Engineer: What is the target, and where is the site?

Analyst: It is a bacterial acylphosphatase, an enzyme that hydrolyses acyl phosphates. The site spans a helix and neighbouring loops and strands.

Engineer: The target sequence is MKRVRLLISGKVQGVWYRQSTLNKAREVGVTGTVKNLDDGRVEAEIQGSEAQVQSMINWCHTGPEHARVDHIDVEDLHLAHNETSFLIMR

Our starting minibinder, 65 residues long, is MEELYREIGRHAAEYALHYGVEFNDEEFIEAALNYADGHKIPIPDERLFRRVVAEYFKEFLASLQ

The two are predicted to dock like this:
């Protein structure tokens, strides 16, 4: 089990990025959160197996069709206990 | 107000068609809420919003048959 924080820069707000991340997270089977930051970035926390987390990271570099992902910072986090879902945080 | 809420629902339906996503009722309303949040559209009457979007979703599903 692995948990990461992604800080995603580019044209990533107002383009369905959070919703598409949620859909992908449910498909892959990871838990965590995604939210828009006031500075225009998107922040995601993703927890799952190493393979699931890597799959999510790979997808996040593409995102939905109208997104332009310029850079992703990845930071390892401690595991969250008893996290059972993936949620958009507002 | 209802016209605006229906338009938000239409955007969620366009998203579902574009990406081939099969939403259930609650997932569709959630997507519409997330659209409104992302576009900074205030939803002062969430109860009305949910009702209008749920009604729109029924129309959308009927149009696919």
């Amino acid at each position: 089990m692995k948990r990461v924080r992604l800080l995603i820069s580019g044209k990533v707000q107002g383009v369905w990025y959070r919703q598409s991340t949620l859909n992908k997270a449910r498909e892959v089977g990871v838990t965590g959160t995604v939210k828009n930051l006031d500075d225009g970035r998107v922040e995601a926390e993703i927890q799952g197996s190493e393979a699931q987390v890597q799959s999510m990271i790979n997808w996040c570099h593409t995102g939905p069709e109208h997104a332009r992902v310029d850079h992703i910072d990845v930071e390892d986090l401690h595991l969250a206990h008893n996290e059972t879902s993936f949620l958009i945080m507002r | 107000m209802e016209e605006l809420y229906r338009e938000i629902g239409r955007h969620a339906a366009e998203y579902a068609l574009h990406y081939g996503v099969e939403f259930n009722d609650e997932e569709f309303i959630e997507a519409a809420l997330n659209y409104a949040d992302g576009h900074k559209i205030p939803i002062p009457d969430e109860r009305l919003f949910r009702r209008v979007v749920a009604e729109y979703f029924k129309e959308f599903l009927a149009s696919l048959q």

Analyst: The site includes the target's Gly14 to Trp16, Arg18 to Ser20, Asn23, Arg26, Asn36, Pro64, Glu65, Ile88 and Arg90. All structures and outcomes here are computed predictions, with no assay behind them.

Engineer: Does the binder bind better with alanine 12 to glycine and tyrosine 19 to tryptophan, both in its first helix?

Analyst: No, it is predicted to bind worse. Ala12 grazes the target's Trp16, while Tyr19 rests against the target's Pro64 and hydrogen-bonds to the Glu65 backbone. The mutant has no reliable pose. Glycine may weaken the helix and tryptophan lacks the hydroxyl, but either edit could be responsible.

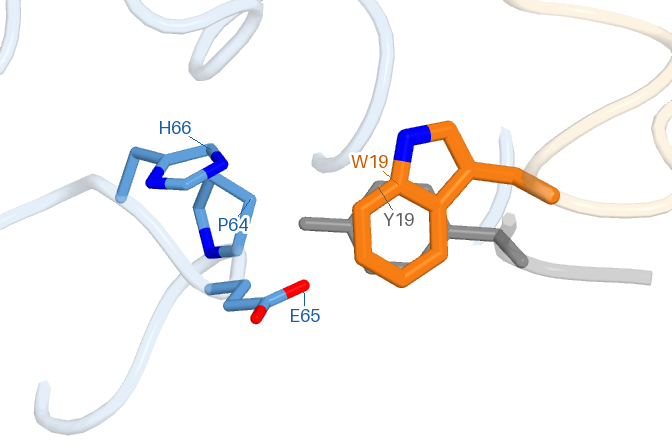
Tyrosine 19 to tryptophan near the target's Pro64, Glu65 and His66, with the old side chain gray, the new one orange and target residues blue. Throughout, dashed lines are the polar contacts of just the one model drawn; some don't hold up in repeat predictions, and the text doesn't count them.

Engineer: What does aspartate 37 to alanine, in the second helix, do to complex formation?

Analyst: Complex formation is predicted to be disfavoured. Asp37 forms a salt bridge with the target's Arg18 and lies against its Arg90. With alanine the binder cannot be placed confidently, suggesting that these arginines need a negative partner.

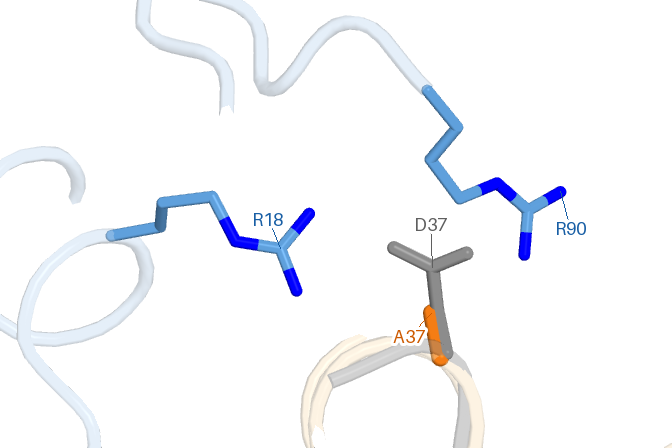
Aspartate 37 to alanine, overlaid on the earlier pose, with the target's Arg18 and Arg90.

Engineer: Would alanine 12 to threonine with tyrosine 15 to lysine improve on the starting design?

Analyst: No, a predicted setback. Tyr15, in the first helix, nestles against the target's Trp16 and Gln19 and hydrogen-bonds to Ser20 and Asn23. No dependable pose emerges for the mutant. Losing the ring is a plausible cause, though threonine beside the target's Trp16 may contribute.

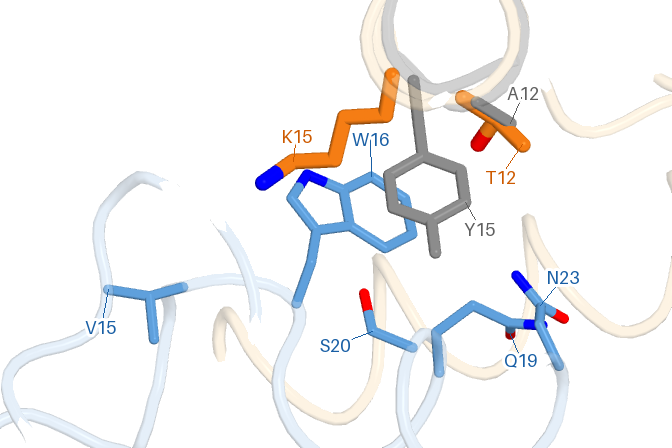
Tyrosine 15 to lysine and alanine 12 to threonine, overlaid on the earlier pose, near the target's Trp16, Gln19, Ser20 and Asn23.

Engineer: Does glycine 38 to aspartate undermine what the starting design does well?

Analyst: No, it builds on it with a large predicted gain, becoming the best design so far. Gly38, in the second helix, only brushes the target's Arg18. Aspartate makes a salt bridge there, sits against the target's Gly14, and hydrogen-bonds to Asn36 and the Gly14 and Val15 backbone. A carboxylate plausibly suits this spot because arginine and backbone amides offer it donors.

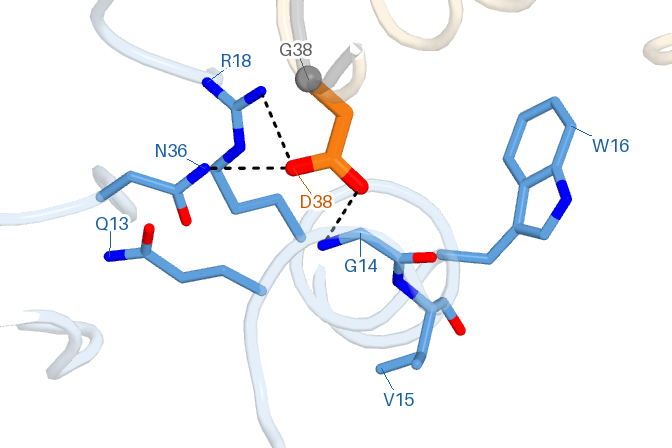
Glycine 38 to aspartate among the target's Gly14, Val15, Arg18 and Asn36.

Engineer: With Asp38 kept, would asparagine 34 to glutamine, in the same helix, cost the binder grip?

Analyst: Yes, its predicted grip loosens greatly. Asn34 hydrogen-bonds to the target's Gln19 and Arg90 and touches Ile88, whereas glutamine just leans on Arg18. The binder's Phe23 gains contact with the target's Gln19, but Asp38 loses its bond to the Gly14 backbone. The longer side chain seems to fit poorly.

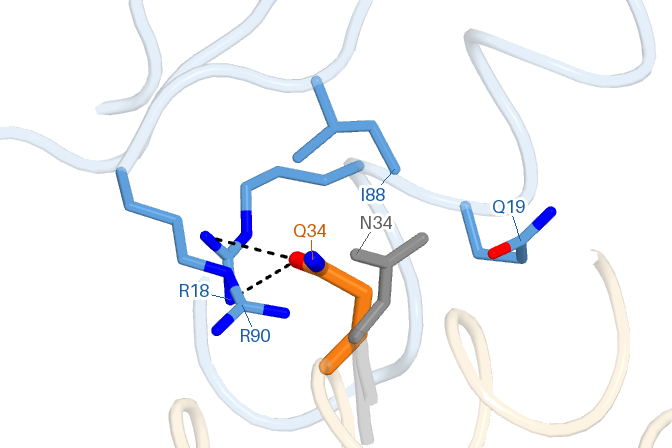
Asparagine 34 to glutamine with the target's Arg18, Gln19, Ile88 and Arg90.

Engineer: Is alanine 31 to threonine likely to make the binder stickier?

Analyst: No, it is predicted to be less sticky. This second-helix position goes from skimming the target's Trp16 and Gln19 to pressing against them. The added contact does not explain the loss, though a branched side chain may crowd the space or strain the helix.

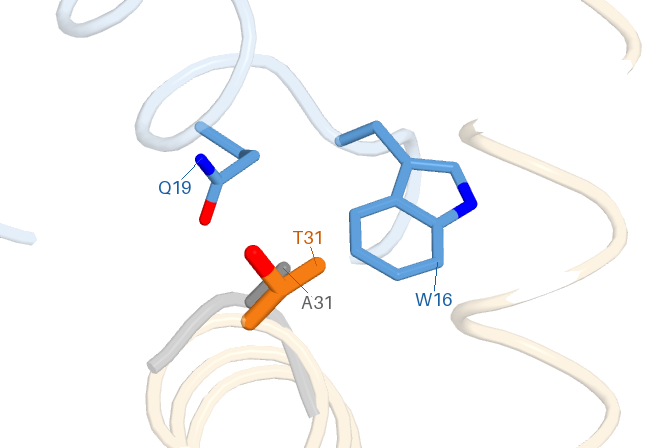
Alanine 31 to threonine beside the target's Trp16 and Gln19.

Engineer: Does it bind better with glutamate 30 to tryptophan, also in the second helix?

Analyst: No, predicted binding is far worse. Glu30 lightly touches the target's Gln19 and Arg90, while tryptophan finds no lasting contact. The binder's Asn34 gains a backbone hydrogen bond to the target's Arg18. Contacts hardly account for so large a drop, but losing negative charge near arginine may matter.

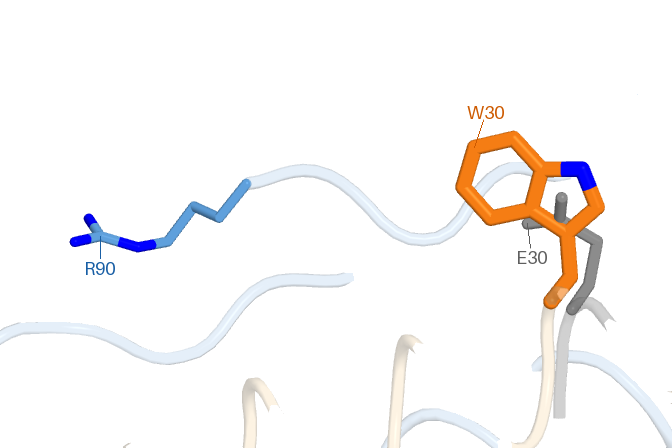
Glutamate 30 to tryptophan near the target's Arg90.

Engineer: How do asparagine 24 to threonine and aspartate 25 to proline together affect complex formation?

Analyst: It is predicted to be favoured, and this mutant becomes the best design so far. Neither position holds steady contact with the target, before or after. They sit where a loop enters the second helix, so threonine might cap the helix and proline stiffen its start, but their contributions cannot be separated.

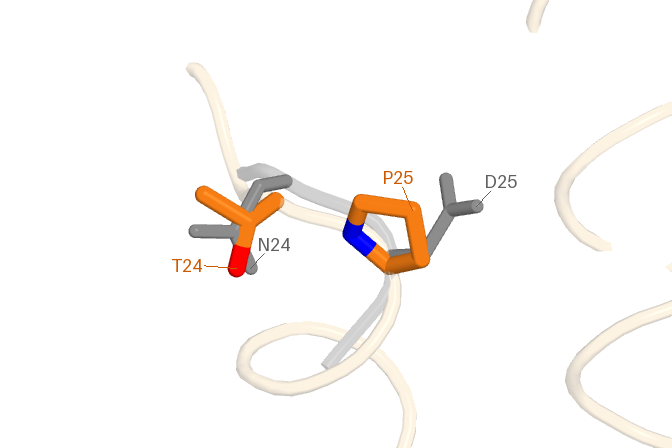
Asparagine 24 to threonine and aspartate 25 to proline, with no target residue close enough to draw.

Engineer: Would adding asparagine 34 to threonine improve on that?

Analyst: Yes, a predicted improvement, making it the best design so far. Threonine keeps contact with the target's Ile88 but gives up the hydrogen bond to Gln19. The binder's Phe23 now meets the target's Gln19, Leu33 meets Arg90, and Tyr15 bonds to the Ser20 backbone, while Asp38 loses its bonds to the Gly14 and Val15 backbone. A compact side chain may let the binder settle more favourably overall.

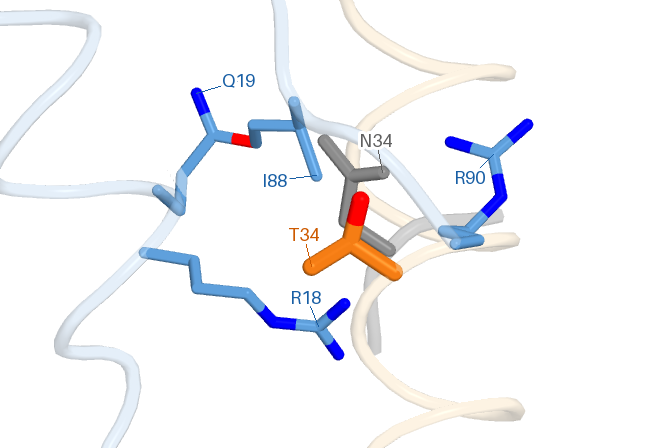
Asparagine 34 to threonine with the target's Arg18, Gln19, Ile88 and Arg90.

Engineer: Does histidine 11 to glutamine, with threonine 34 to asparagine, undermine that design?

Analyst: Yes, the prediction is that it does. Either residue at position 11, in the first helix, only grazes the target's Trp16. Asn34 bonds to the target's Gln19 and Arg90, Asp38 regains its bonds to the target backbone, and Glu30 pairs with Arg26. However, the binder loses contacts from Tyr15 to the Ser20 backbone, Phe23 to Gln19 and Glu27 to Arg26. This agrees with the earlier preference for threonine, though Gln11 may contribute.

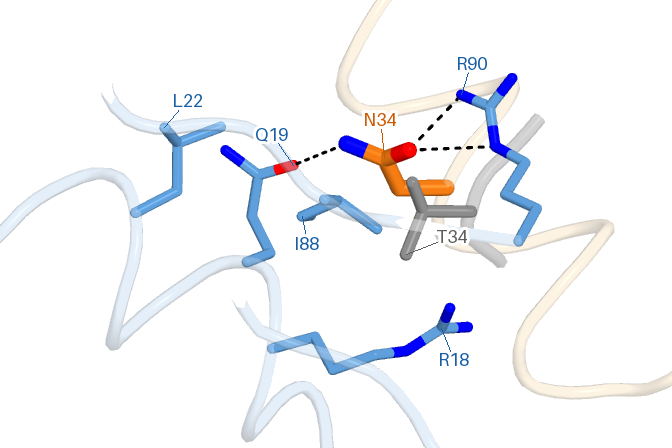
Threonine 34 to asparagine with the target's Gln19, Ile88 and Arg90.

Engineer: Would the best design so far lose grip with tyrosine 15 to lysine and glutamate 27 to aspartate?

Analyst: Yes, its predicted grip loosens sharply, and no trustworthy pose remains. Lysine removes the ring lying against the target's Trp16 and Gln19. Glu27, in the second helix, forms a salt bridge with the target's Arg26, which the shorter aspartate may struggle to reach. Either loss could matter.

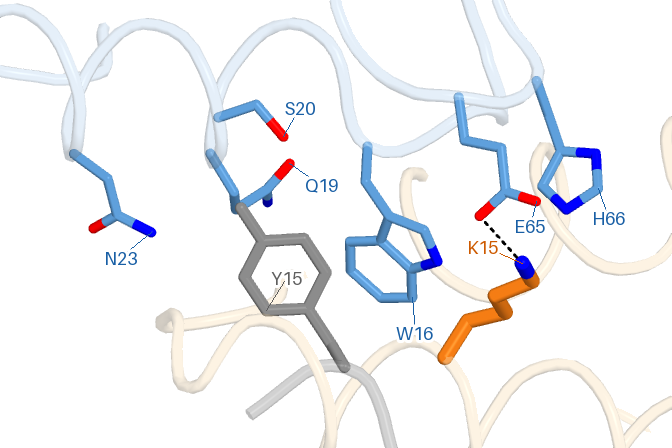
Tyrosine 15 to lysine near the target's Trp16, Gln19, Ser20 and Asn23.

Engineer: Is leucine 33 to arginine likely to make it stickier?

Analyst: No, the prediction is less sticky. Leu33, in the second helix, lies against the target's Arg90. Arginine keeps that contact but brings positive charges together, so repulsion is a likely contributor.

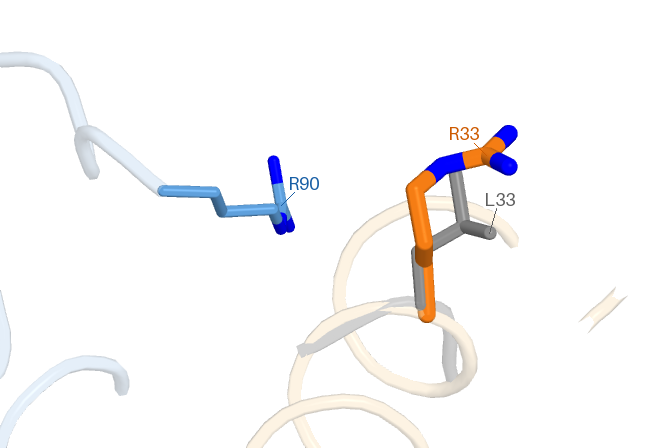
Leucine 33 to arginine beside the target's Arg90.

Engineer: Does it bind better with leucine 33 to valine?

Analyst: No, predicted binding is worse. Valine still touches the target's Arg90, and the binder's Glu30 gains a backbone hydrogen bond to that residue, so the contacts give no clear reason. Charge cannot be the whole story at this position, and leucine's reach or helix preference may count.

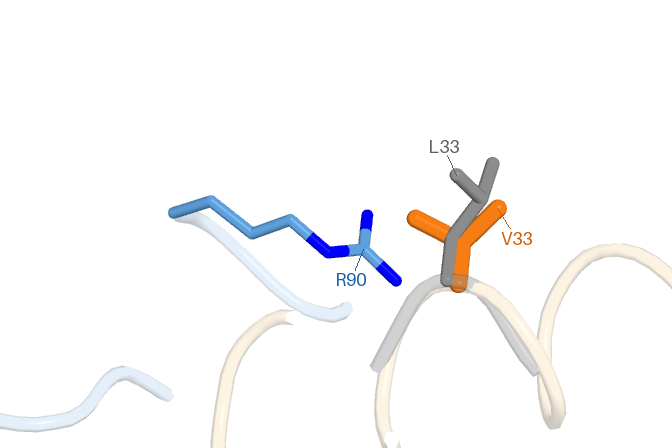
Leucine 33 to valine beside the target's Arg90.

Engineer: What do tyrosine 15 to histidine and histidine 39 to isoleucine do to complex formation?

Analyst: It is predicted to be strongly disfavoured. His15 retains contact with the target's Trp16 and Gln19 and the hydrogen bond to Asn23, but no longer bonds to Ser20. Position 39, in the second helix, loses its faint touch on the target's Gly14. The binder's Val21 and Ala31 gain contacts while Phe23 and Leu33 lose theirs. Histidine may be too short to replace tyrosine, though Ile39 could share the blame.

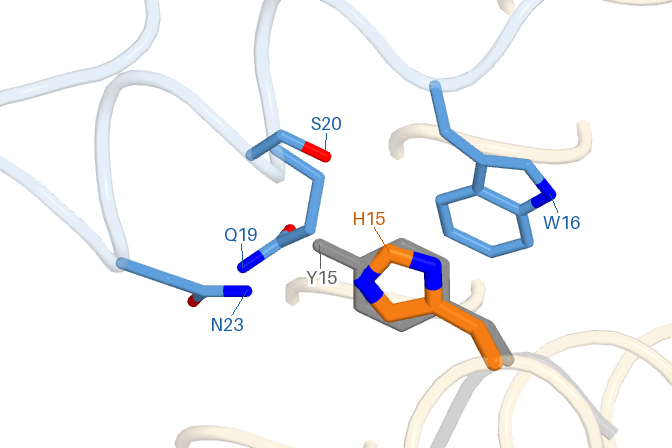
Tyrosine 15 to histidine with the target's Trp16, Gln19, Ser20 and Asn23.

Engineer: Would tyrosine 15 to arginine with aspartate 38 to glutamine improve on the best design so far?

Analyst: No, a large predicted setback, with no credible pose. Arginine replaces the ring beside the target's Trp16, and neutral glutamine cannot keep Asp38's salt bridge to the target's Arg18. Both changes are plausible causes.

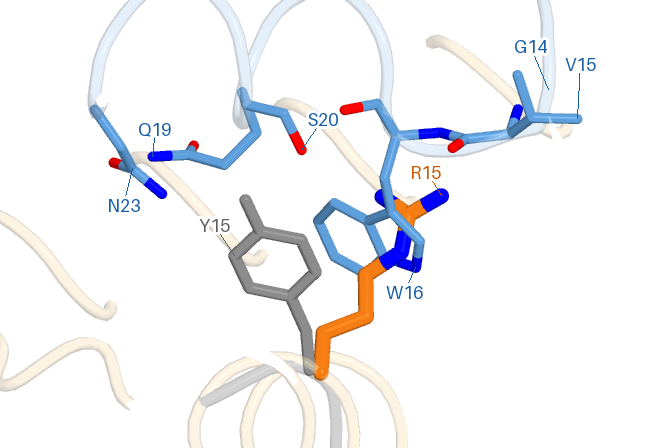
Tyrosine 15 to arginine, overlaid on the earlier pose, near the target's Trp16, Gln19, Ser20 and Asn23.

Engineer: Does tyrosine 35 to isoleucine undermine the best design so far?

Analyst: Yes, severely, according to the prediction. Both side chains at this second-helix position touch the target's Trp16, so contact alone does not explain it. A flat aromatic ring may suit the tryptophan better than a branched chain.

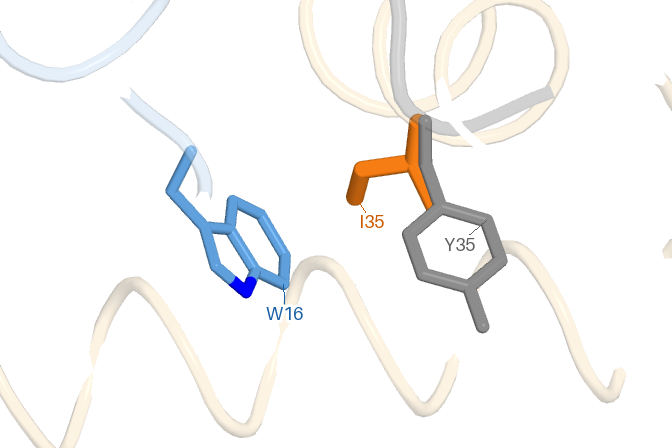
Tyrosine 35 to isoleucine beside the target's Trp16.

Engineer: Which design is best overall?

Analyst: The one carrying Thr24, Pro25, Thr34 and Asp38. It is predicted to bind far better than the start, with a confidently modelled interface.

Its sequence is MEELYREIGRHAAEYALHYGVEFTPEEFIEAALTYADDHKIPIPDERLFRRVVAEYFKEFLASLQ

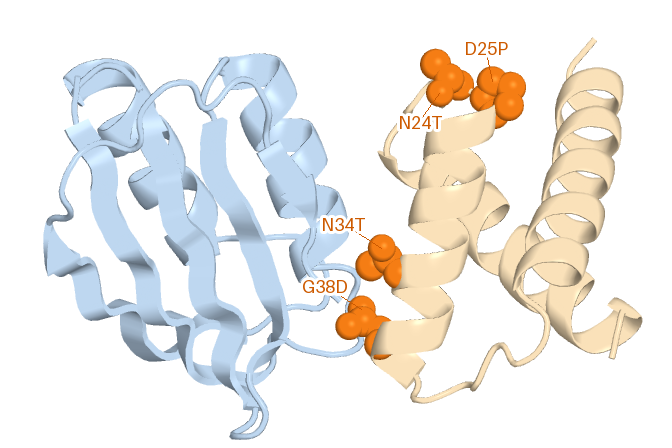
The final complex, with the target pale blue, the binder pale orange and side chains that differ from the start as orange spheres.

Engineer: So what does this target want from a binder?

Analyst: The predictions favour acidic side chains facing its arginines: the binder's Asp37 and Asp38 at Arg18, Glu27 at Arg26 and Glu30 at Arg90. They favour aromatic Tyr35 and Tyr15 against the target's Trp16, with Tyr15 also bonding to Ser20 and Asn23, although Tyr15 is only ever changed alongside another residue. The binder's His18 and Tyr19 hold the target's Glu65.

They also favour compact Thr34 against the target's Ile88, Leu33 against its Arg90, a small Ala31, and Thr24 with Pro25 leading into the binder's second helix. They argue against removing the acids or tyrosines, placing positive charge beside the target's Arg90, and adding bulk at binder positions 30, 31 or 34.